The target is a phage head morphogenesis domain-containing protein, possibly just one domain of it. The binding site spans strands, helices and a loop, and the binder is a nanobody, numbered sequentially along its chain.

Target sequence: MAKKEIDSASIHANRMAKLNSASSSYGCRTLFMHLSALRPDTRTSHAARHGKLFTADQVREWYARDGNSEGCRCSLVEVLVDEQGVPLAPMLVERARQTFEKMKAKGLGDWTREL

Starting nanobody: QVQLQESGGGLVQAGGSLRLSCAASGNFFLPLEEGWYRQAPGKEREFVASINLFGETKYADSVKGRFTISRDNAKNTVYLQMNSLKPEDTAVYYCAVLELIYGRGYRKKEYWGQGTQVTVSS

Predicted starting complex, target first:
């Protein structure tokens, strides 16, 4: 088995474990922020998700289709939100969006031109 | 910029079924709640059904057990399955989305479709 394929499967298993271990406490819920690697070879569909928020079910559905888990090195960050879904920490999403714009401005990949 | 478009309305006999669709023309940042409202001639617009970000649903008492709201995240589409239709269900049906948007902090924005006519004959 190729070393890259083993690493990808381990990364995906770790992603799924994070989704399964997420809990809610009184008055708080959890969303997951997608963080892509934003490298020149990052798939455009994966880069497009950087800094966006998803429920655990949405993450499971996305990774179950179109080979999205294959070769993916993206990570998930738990984001505490209120009962309506509004993030409690105002700067977390902004920091991710700033990183996205910085990497896009470098122009080093198809996703930087397609997005 | 995101626009909502309803479809699936029409004329149906009492006891029949229709499925309404609400498709978004683009992507929301975070749709907190998506739902259906209706307005019959001479009446105020009333709530029918909603589904929130976490998949939790709510229904007006008059439609519970007959209508089902669902969402297809991949197609960016919300559905209203209407069964056991009655003449009193006759109305223009509107879809609506409450989006969380980001700028200088988090803000909420409402989106409404143009409506689709549902007519239930006896």
């Amino acid at each position: 088995m190729a070393k890259k394929e083993i690493d990808s499967a381990s990364i995906h298993a770790n992603r799924m474990a994070k989704l399964n271990s997420a809990s809610s406490s009184y008055g708080c819920r959890t969303l997951f922020m997608h963080l892509s690697a934003l490298r020149p070879d990052t798939r455009t569909s994966h880069a497009a998700r950087h800094g966006k928020l998803f429920t655990a079910d949405q993450v499971r559905e996305w990774y179950a289709r179109d080979g999205n888990s294959e070769g993916c090195r993206c990570s998930l960050v738990e984001v505490l939100v209120d009962e309506q879904g509004v993030p409690l920490a105002p700067m977390l999403v902004e920091r991710a969006r700033q990183t996205f714009e910085k990497m896009k401005a470098k122009g080093l990949g198809d996703w930087t031109r397609e997005l | 910029q995101v626009q909502l478009q309803e479809s699936g309305g029409g004329l149906v006999q009492a006891g029949g079924s229709l499925r309404l669709s609400c498709a978004a023309s683009g992507n929301f940042f975070l749709p907190l709640e998506e739902g259906w409202y209706r307005q019959a001639p001479g009446k105020e617009r009333e709530f029918v059904a909603s589904i929130n970000l976490f998949g939790e649903t709510k229904y007006a008492d008059s439609v519970k057990g007959r209508f089902t709201i669902s969402r297809d995240n991949a197609k960016n589409t919300v559905y209203l399955q209407m069964n056991s239709l009655k003449p009193e269900d006759t109305a223009v049906y509107y879809c609506a989305v409450l989006e969380l948007i980001y700028g200088r902090g988090y803000r909420k924005k409402e989106y409404w479709g143009q409506g689709t006519q549902v007519t239930v004959s006896s």

The target's strands contribute Arg29, Leu31 and Gly51 to Leu53, the loop runs from Asp82 to Pro87, and the helical residues include Pro90, Val93, Glu94 and Arg97. Every structure and effect on binding here is a computer prediction, not a measurement. Each step makes swaps in the current lead, initially the starting nanobody, and is compared with it.

## Step 1

Does F29D+Y106K retain, exceed or fall short of the current lead's binding? It is predicted to retain it. Binder position 29 trades packing on target Val93 for a salt bridge with target Arg97. Binder Lys106 rests on target Pro90, whereas the tyrosine covered Val86 and Pro87. Gains and losses may cancel.

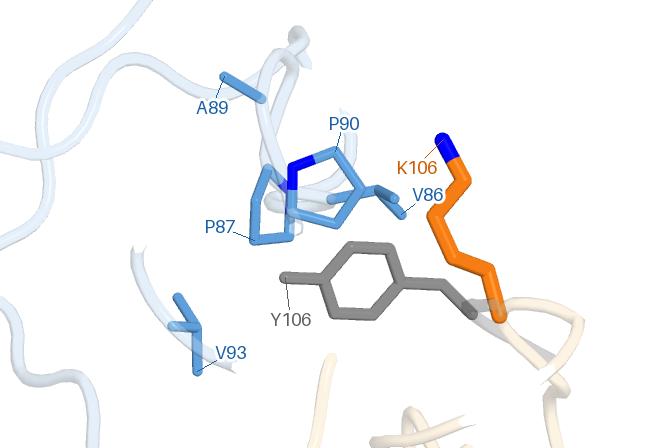
Y106K near target Val86, Pro87 and Pro90, with the old side chain gray, the new one orange and target residues blue. In every panel, a dashed line is a polar contact in that particular model; the text counts only contacts that most of the models share.

## Step 2

What does L30N+Y106F mean for binding? Little change is expected. Binder Asn30 hydrogen-bonds to the backbone of target Leu53, perhaps offsetting the lost leucine packing. Binder Phe106 keeps target Val86 and Pro87 and adds Pro90, so the tyrosine hydroxyl looks dispensable.

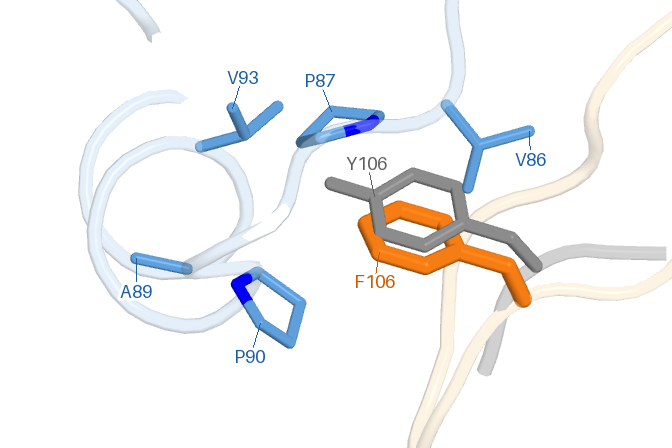
Y106F beside target Val86, Pro87 and Pro90.

## Step 3

How is binding affected by F29Y+L32F+Y102N? Negatively, the model predicts. Binder Tyr29 leaves target Val93 for Lys52 and the Leu53 backbone, while binder position 32 moves from target Gly85 to Gln84. The small, polar binder Asn102 loses the tyrosine's packing and hydrogen bond with target Glu94, one plausible cost.

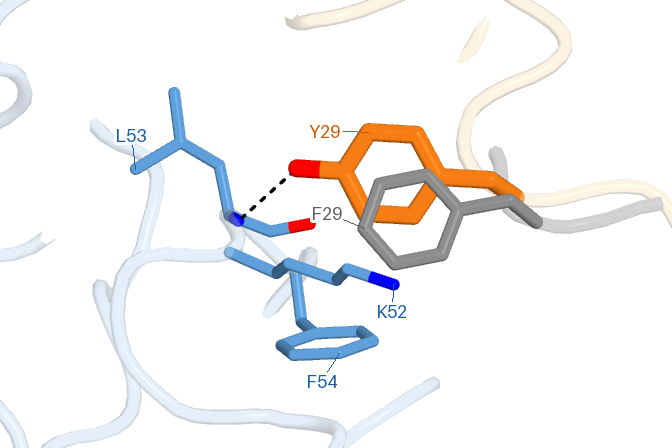
F29Y near target Lys52 and Leu53, with the old binder laid onto the new pose.

## Step 4

Can F54S+L100I+Y102A out-bind the current lead? No, it is predicted to fall far short. No reliable binding arrangement emerges. The swaps remove two binder rings: Phe54, which covered target Arg29, Leu31, Thr55 and Gly85, and Tyr102, which met target Glu94. Either loss could matter.

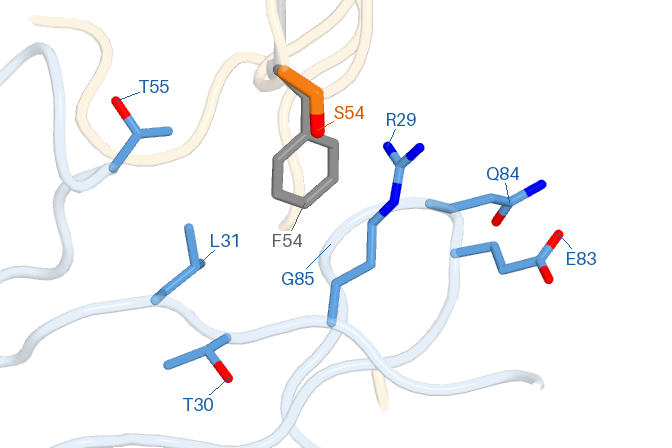
F54S overlaid on the earlier pose, near target Arg29, Leu31 and Gly85.

## Step 5

Does L53V+F54S weaken or strengthen the association? It greatly weakens it in the prediction. The model cannot place the binder with confidence. Both binder residues lay against target Leu31 and Thr55, and shrinking them together probably leaves that patch poorly covered.

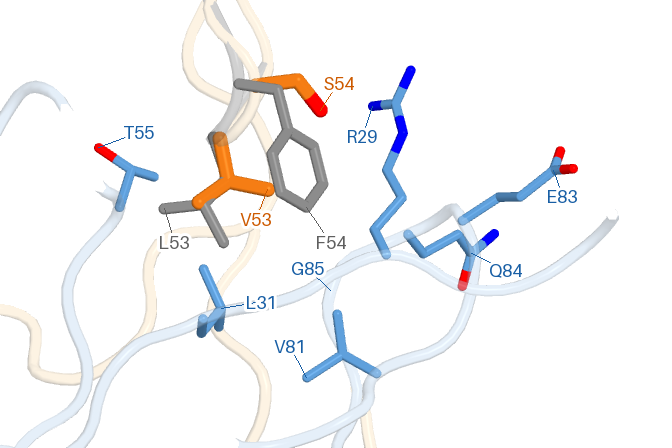
L53V+F54S overlaid on the earlier pose, near target Leu31 and Thr55.

## Step 6

Does L30V+F54D+L100M match, beat or trail the current lead? Its predicted binding trails far behind. Again the pose is uncertain. Binder Asp54 could in principle pair with target Arg29, but it offers a charge where a ring covered the hydrophobic target Leu31.

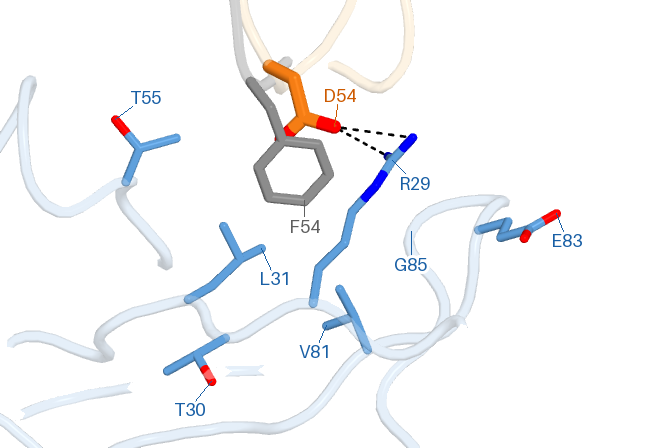
F54D beside target Arg29, Leu31 and Thr55.

## Step 7

What is the consequence of F29R+L32I? Predicted binding is reduced. Binder Arg29 gives up target Val93 and only grazes target Lys52, a like charge. Binder Ile32 sits on target Gln84 instead of Gly85, perhaps because its branched shape fits the loop less well.

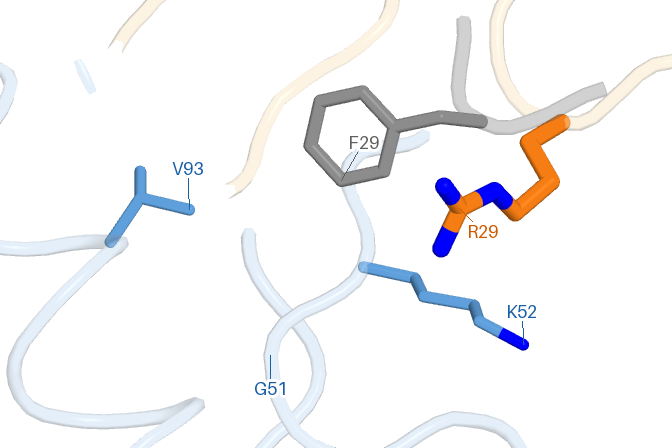
F29R near target Gly51, Lys52 and Val93.

## Step 8

How does binding respond to L30A+L32M+Y106W? Very badly, by the computation. Binder Ala30 loses target Leu31 and Leu53 and gains no stable partner, which may explain part of the drop. Binder Met32 still reaches target Gly85, and binder Trp106 trades target Val86 for Pro90.

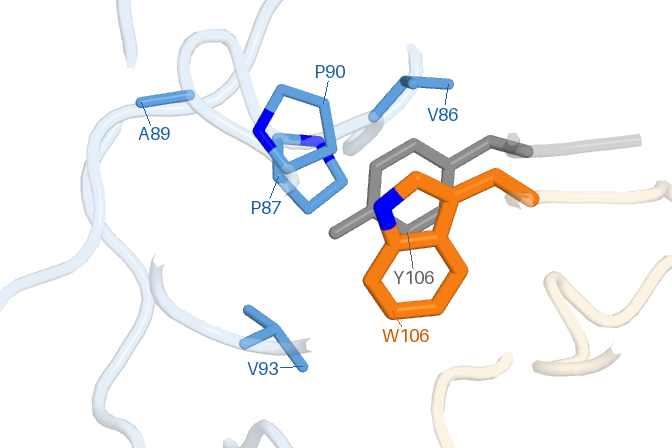
Y106W beside target Val86, Pro87 and Pro90.

## Step 9

Can L32D+N52Q+L100S bind better than the current lead? No, it is expected to bind far worse. No dependable pose is found. Binder Asn52 had no lasting contact, but binder Leu32 and Leu100 covered target Gly85 and Val86, a nonpolar stretch that likely suits aspartate and serine poorly.

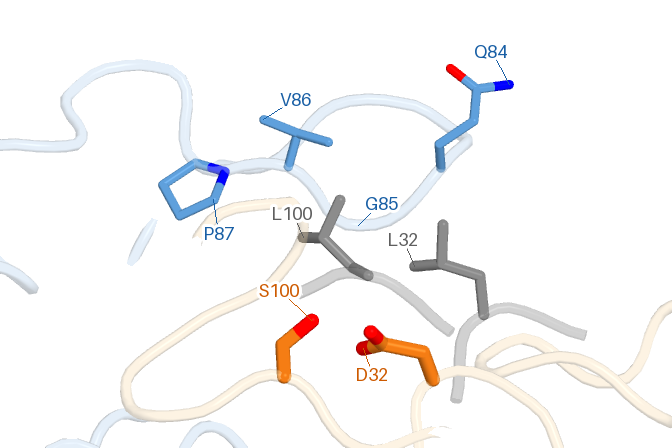
L32D+L100S beside target Gly85 and Val86.

## Step 10

Does F54L+E56D loosen or tighten the association? It is predicted to loosen it. Binder Leu54 keeps target Arg29, Leu31 and Gly85 but loses Thr55, and binder Asp56 preserves the salt bridge to target Arg29. The pose shifts, adding some contacts but breaking binder Lys108's hydrogen bond to target Gln84. The shorter side chains may force this adjustment.

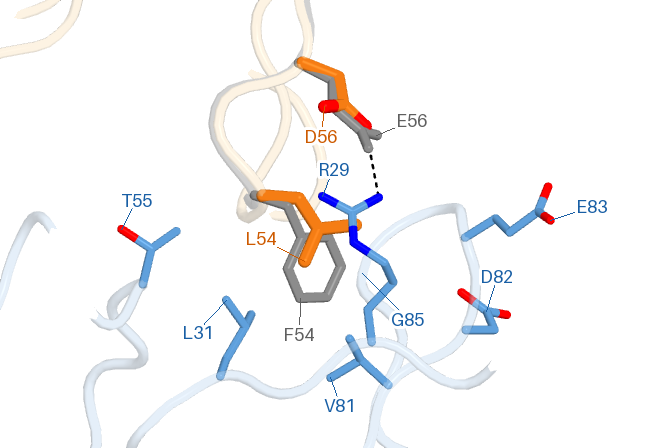
F54L+E56D near target Arg29 and Leu31, with the old binder laid onto the new pose.

## Step 11

Does L53N+Y106I retain, exceed or fall short of the current lead's binding? It falls short in the model. Binder Asn53 merely brushes target Leu31 and Thr55, where leucine packed, suggesting that a polar amide fits poorly. Binder Ile106 leaves target Val86 and Pro87 for Pro90.

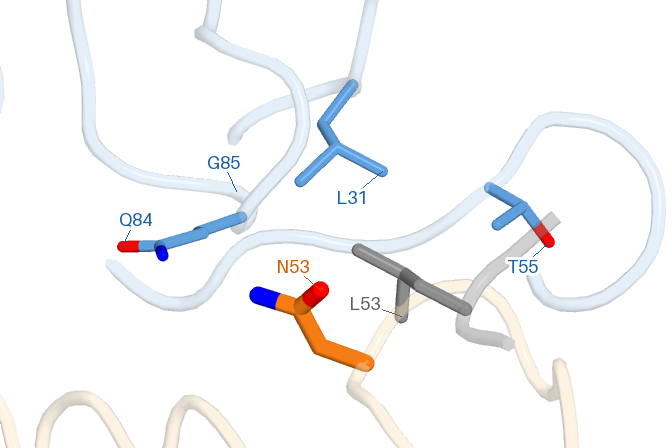
L53N beside target Leu31 and Thr55.

## Step 12

What does L53V+Y102F mean for binding? Enhanced binding is predicted, and this variant becomes the current lead. Binder Phe102 gives up the hydrogen bond to target Glu94 but packs across Pro90, Val93 and Glu94, which suggests that this helix rewards nonpolar coverage. Binder Val53 keeps target Leu31, and binder Phe54 gains target Val81. The credit cannot be divided, but L53V's presence here points to F54S as the problem in step 5.

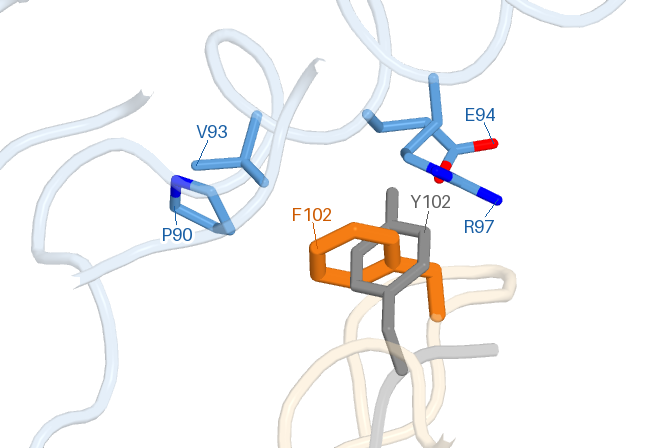
Y102F beside target Pro90, Val93 and Glu94.

## Step 13

How is binding affected by L32I+F54G+F102T? Very negatively, the model predicts. It settles on no convincing arrangement. Glycine removes the binder's ring from target Leu31 and Val81, and threonine is probably too short to span target Pro90 to Glu94.

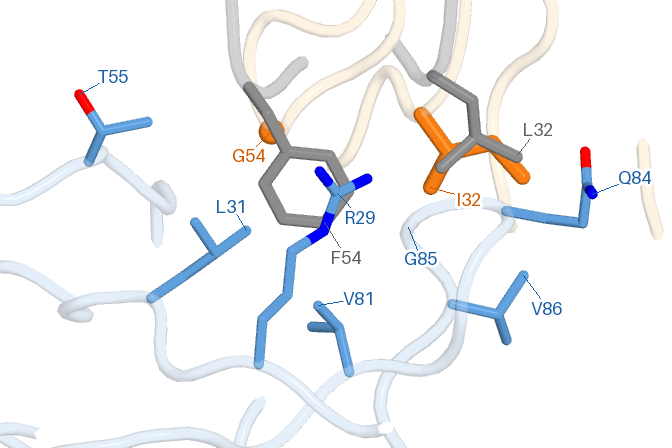
L32I+F54G near target Leu31, Val81 and Gly85.

## Step 14

Can F29I+F54N+F102D out-bind the current lead? No, its computed binding falls far short. The binder's placement is again unresolved. Polar side chains replace its rings at 54 and 102, and binder Asp102 may also be repelled by target Glu94.

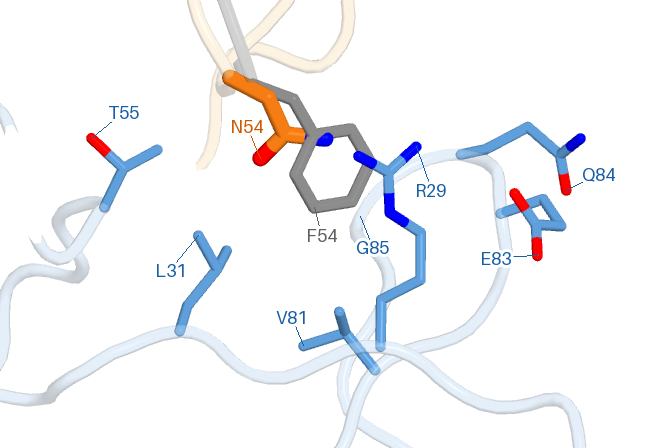
F54N overlaid on the earlier pose, near target Arg29, Leu31 and Val81.

## Step 15

Does L30I+L32Y weaken or strengthen the association? It is expected to weaken it. Binder position 30 moves from target Leu53 to Val93, and binder Tyr32 keeps target Val86 but loses Gly85. Both remain largely hydrophobic, so shape may be the issue.

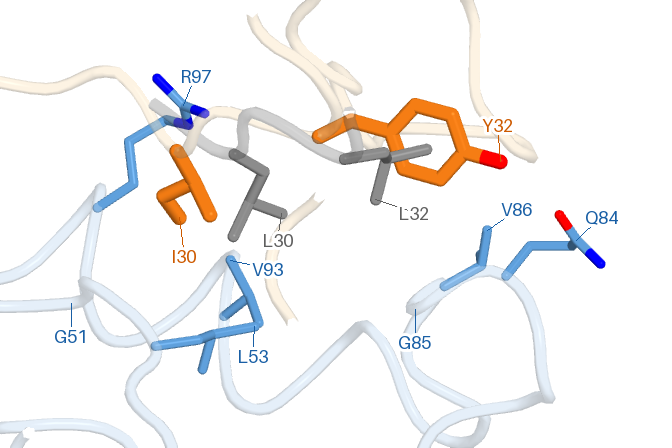
L30I+L32Y near target Leu53, Gly85, Val86 and Val93.

## Step 16

Does N27T+Y106V match, beat or trail the current lead? It roughly matches its predicted binding. Binder Thr27 packs on target Lys52 and hydrogen-bonds to it through its own backbone, where asparagine scarcely reached. Binder position 106 moves from target Val86 to Pro90. The added contacts bring no clear benefit, so the lead stays.

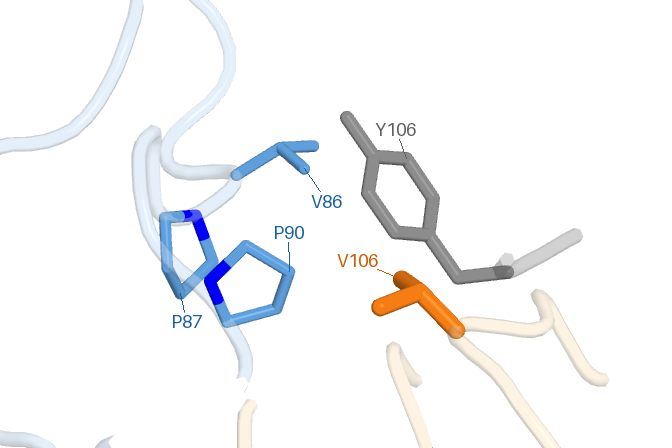
Y106V beside target Val86, Pro87 and Pro90.

## Step 17

What is the consequence of F29Y+F102M+Y106L? Predicted binding improves, and all three swaps are carried forward. Binder Tyr29 leaves target Val93 and Arg97 to pack on Lys52 and hydrogen-bond to the Gly51 backbone. Flexible binder Met102 covers target Val93, Glu94 and Arg97, while binder Leu106 trades target Val86 for Pro87, Pro90 and Val93. The pair seems to cover the helix that position 29 vacates, which might explain why F29Y fares differently than in step 3. No swap is tested alone.

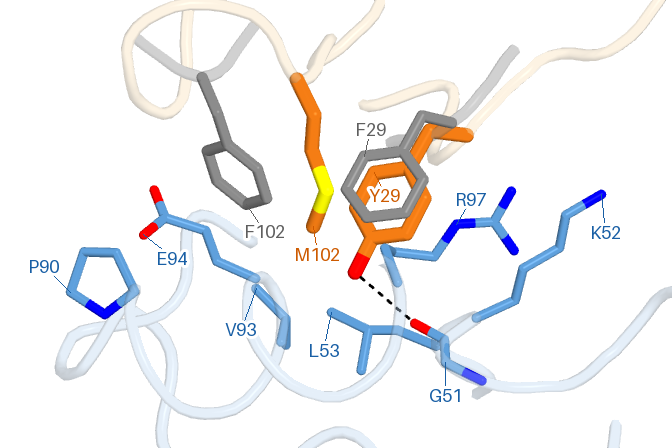
F29Y+F102M near target Gly51, Lys52, Val93, Glu94 and Arg97.

## Step 18

How does binding respond to L100N+K108E? It drops sharply in the prediction. Binder Asn100 still meets target Val86, but with a polar group. Binder Glu108 loses the lysine's hydrogen bond to target Gln84 and puts a negative charge near a loop carrying target Asp82 and Glu83. Binder Tyr29's hydrogen bond also disappears.

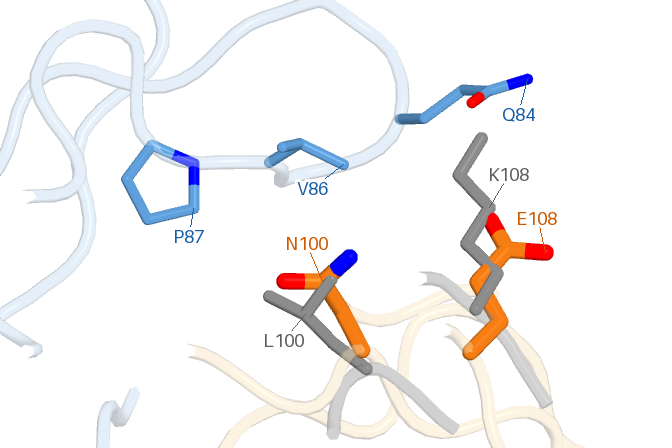
L100N+K108E beside target Gln84, Val86 and Pro87.

## What this target wants

The best design overall comes from step 17 and differs from the start by F29Y+L53V+Y102M+Y106L. Its interface is predicted with moderate confidence.

Final nanobody: QVQLQESGGGLVQAGGSLRLSCAASGNFYLPLEEGWYRQAPGKEREFVASINVFGETKYADSVKGRFTISRDNAKNTVYLQMNSLKPEDTAVYYCAVLELIMGRGLRKKEYWGQGTQVTVSS

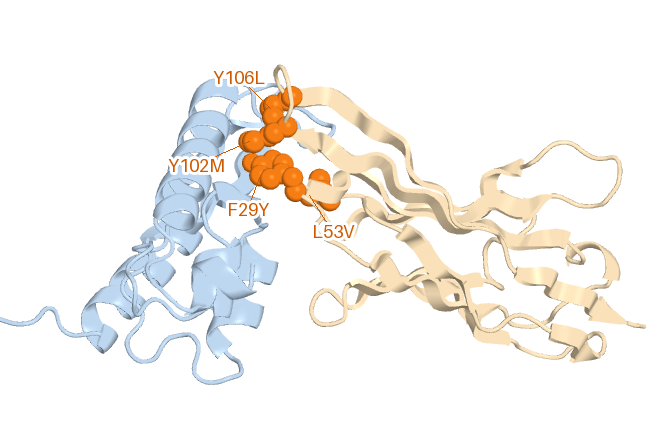
The final complex, with the target pale blue, the binder pale orange and side chains that differ from the start as orange spheres.

The predictions favor hydrophobic coverage with a few polar anchors, though swaps always come in groups, so each preference is an inference. The clearest is for binder Phe54 over target Arg29, Leu31, Val81 and Gly85: leucine accompanies a plain loss, and small or polar replacements accompany large ones. Beside it, the predictions favor leucine or valine at binder position 53, and keeping the Glu56 salt bridge to target Arg29.

Along the target loop, they favor binder Leu32 and Leu100 on Gly85 and Val86, with binder Lys108 bonding to Gln84. On the target helix, they favor a sizeable nonpolar residue, methionine or phenylalanine, at binder position 102. Binder position 106 is more tolerant, with leucine in the best design. Near target Gly51 to Leu53, binder Tyr29 suits that same combination, and binder position 30 appears to need leucine's packing or asparagine's hydrogen bond.

The predictions argue against small or polar residues at binder positions 54 and 102, replacing the leucines at 32 and 100, and making 100 polar while reversing the charge at 108.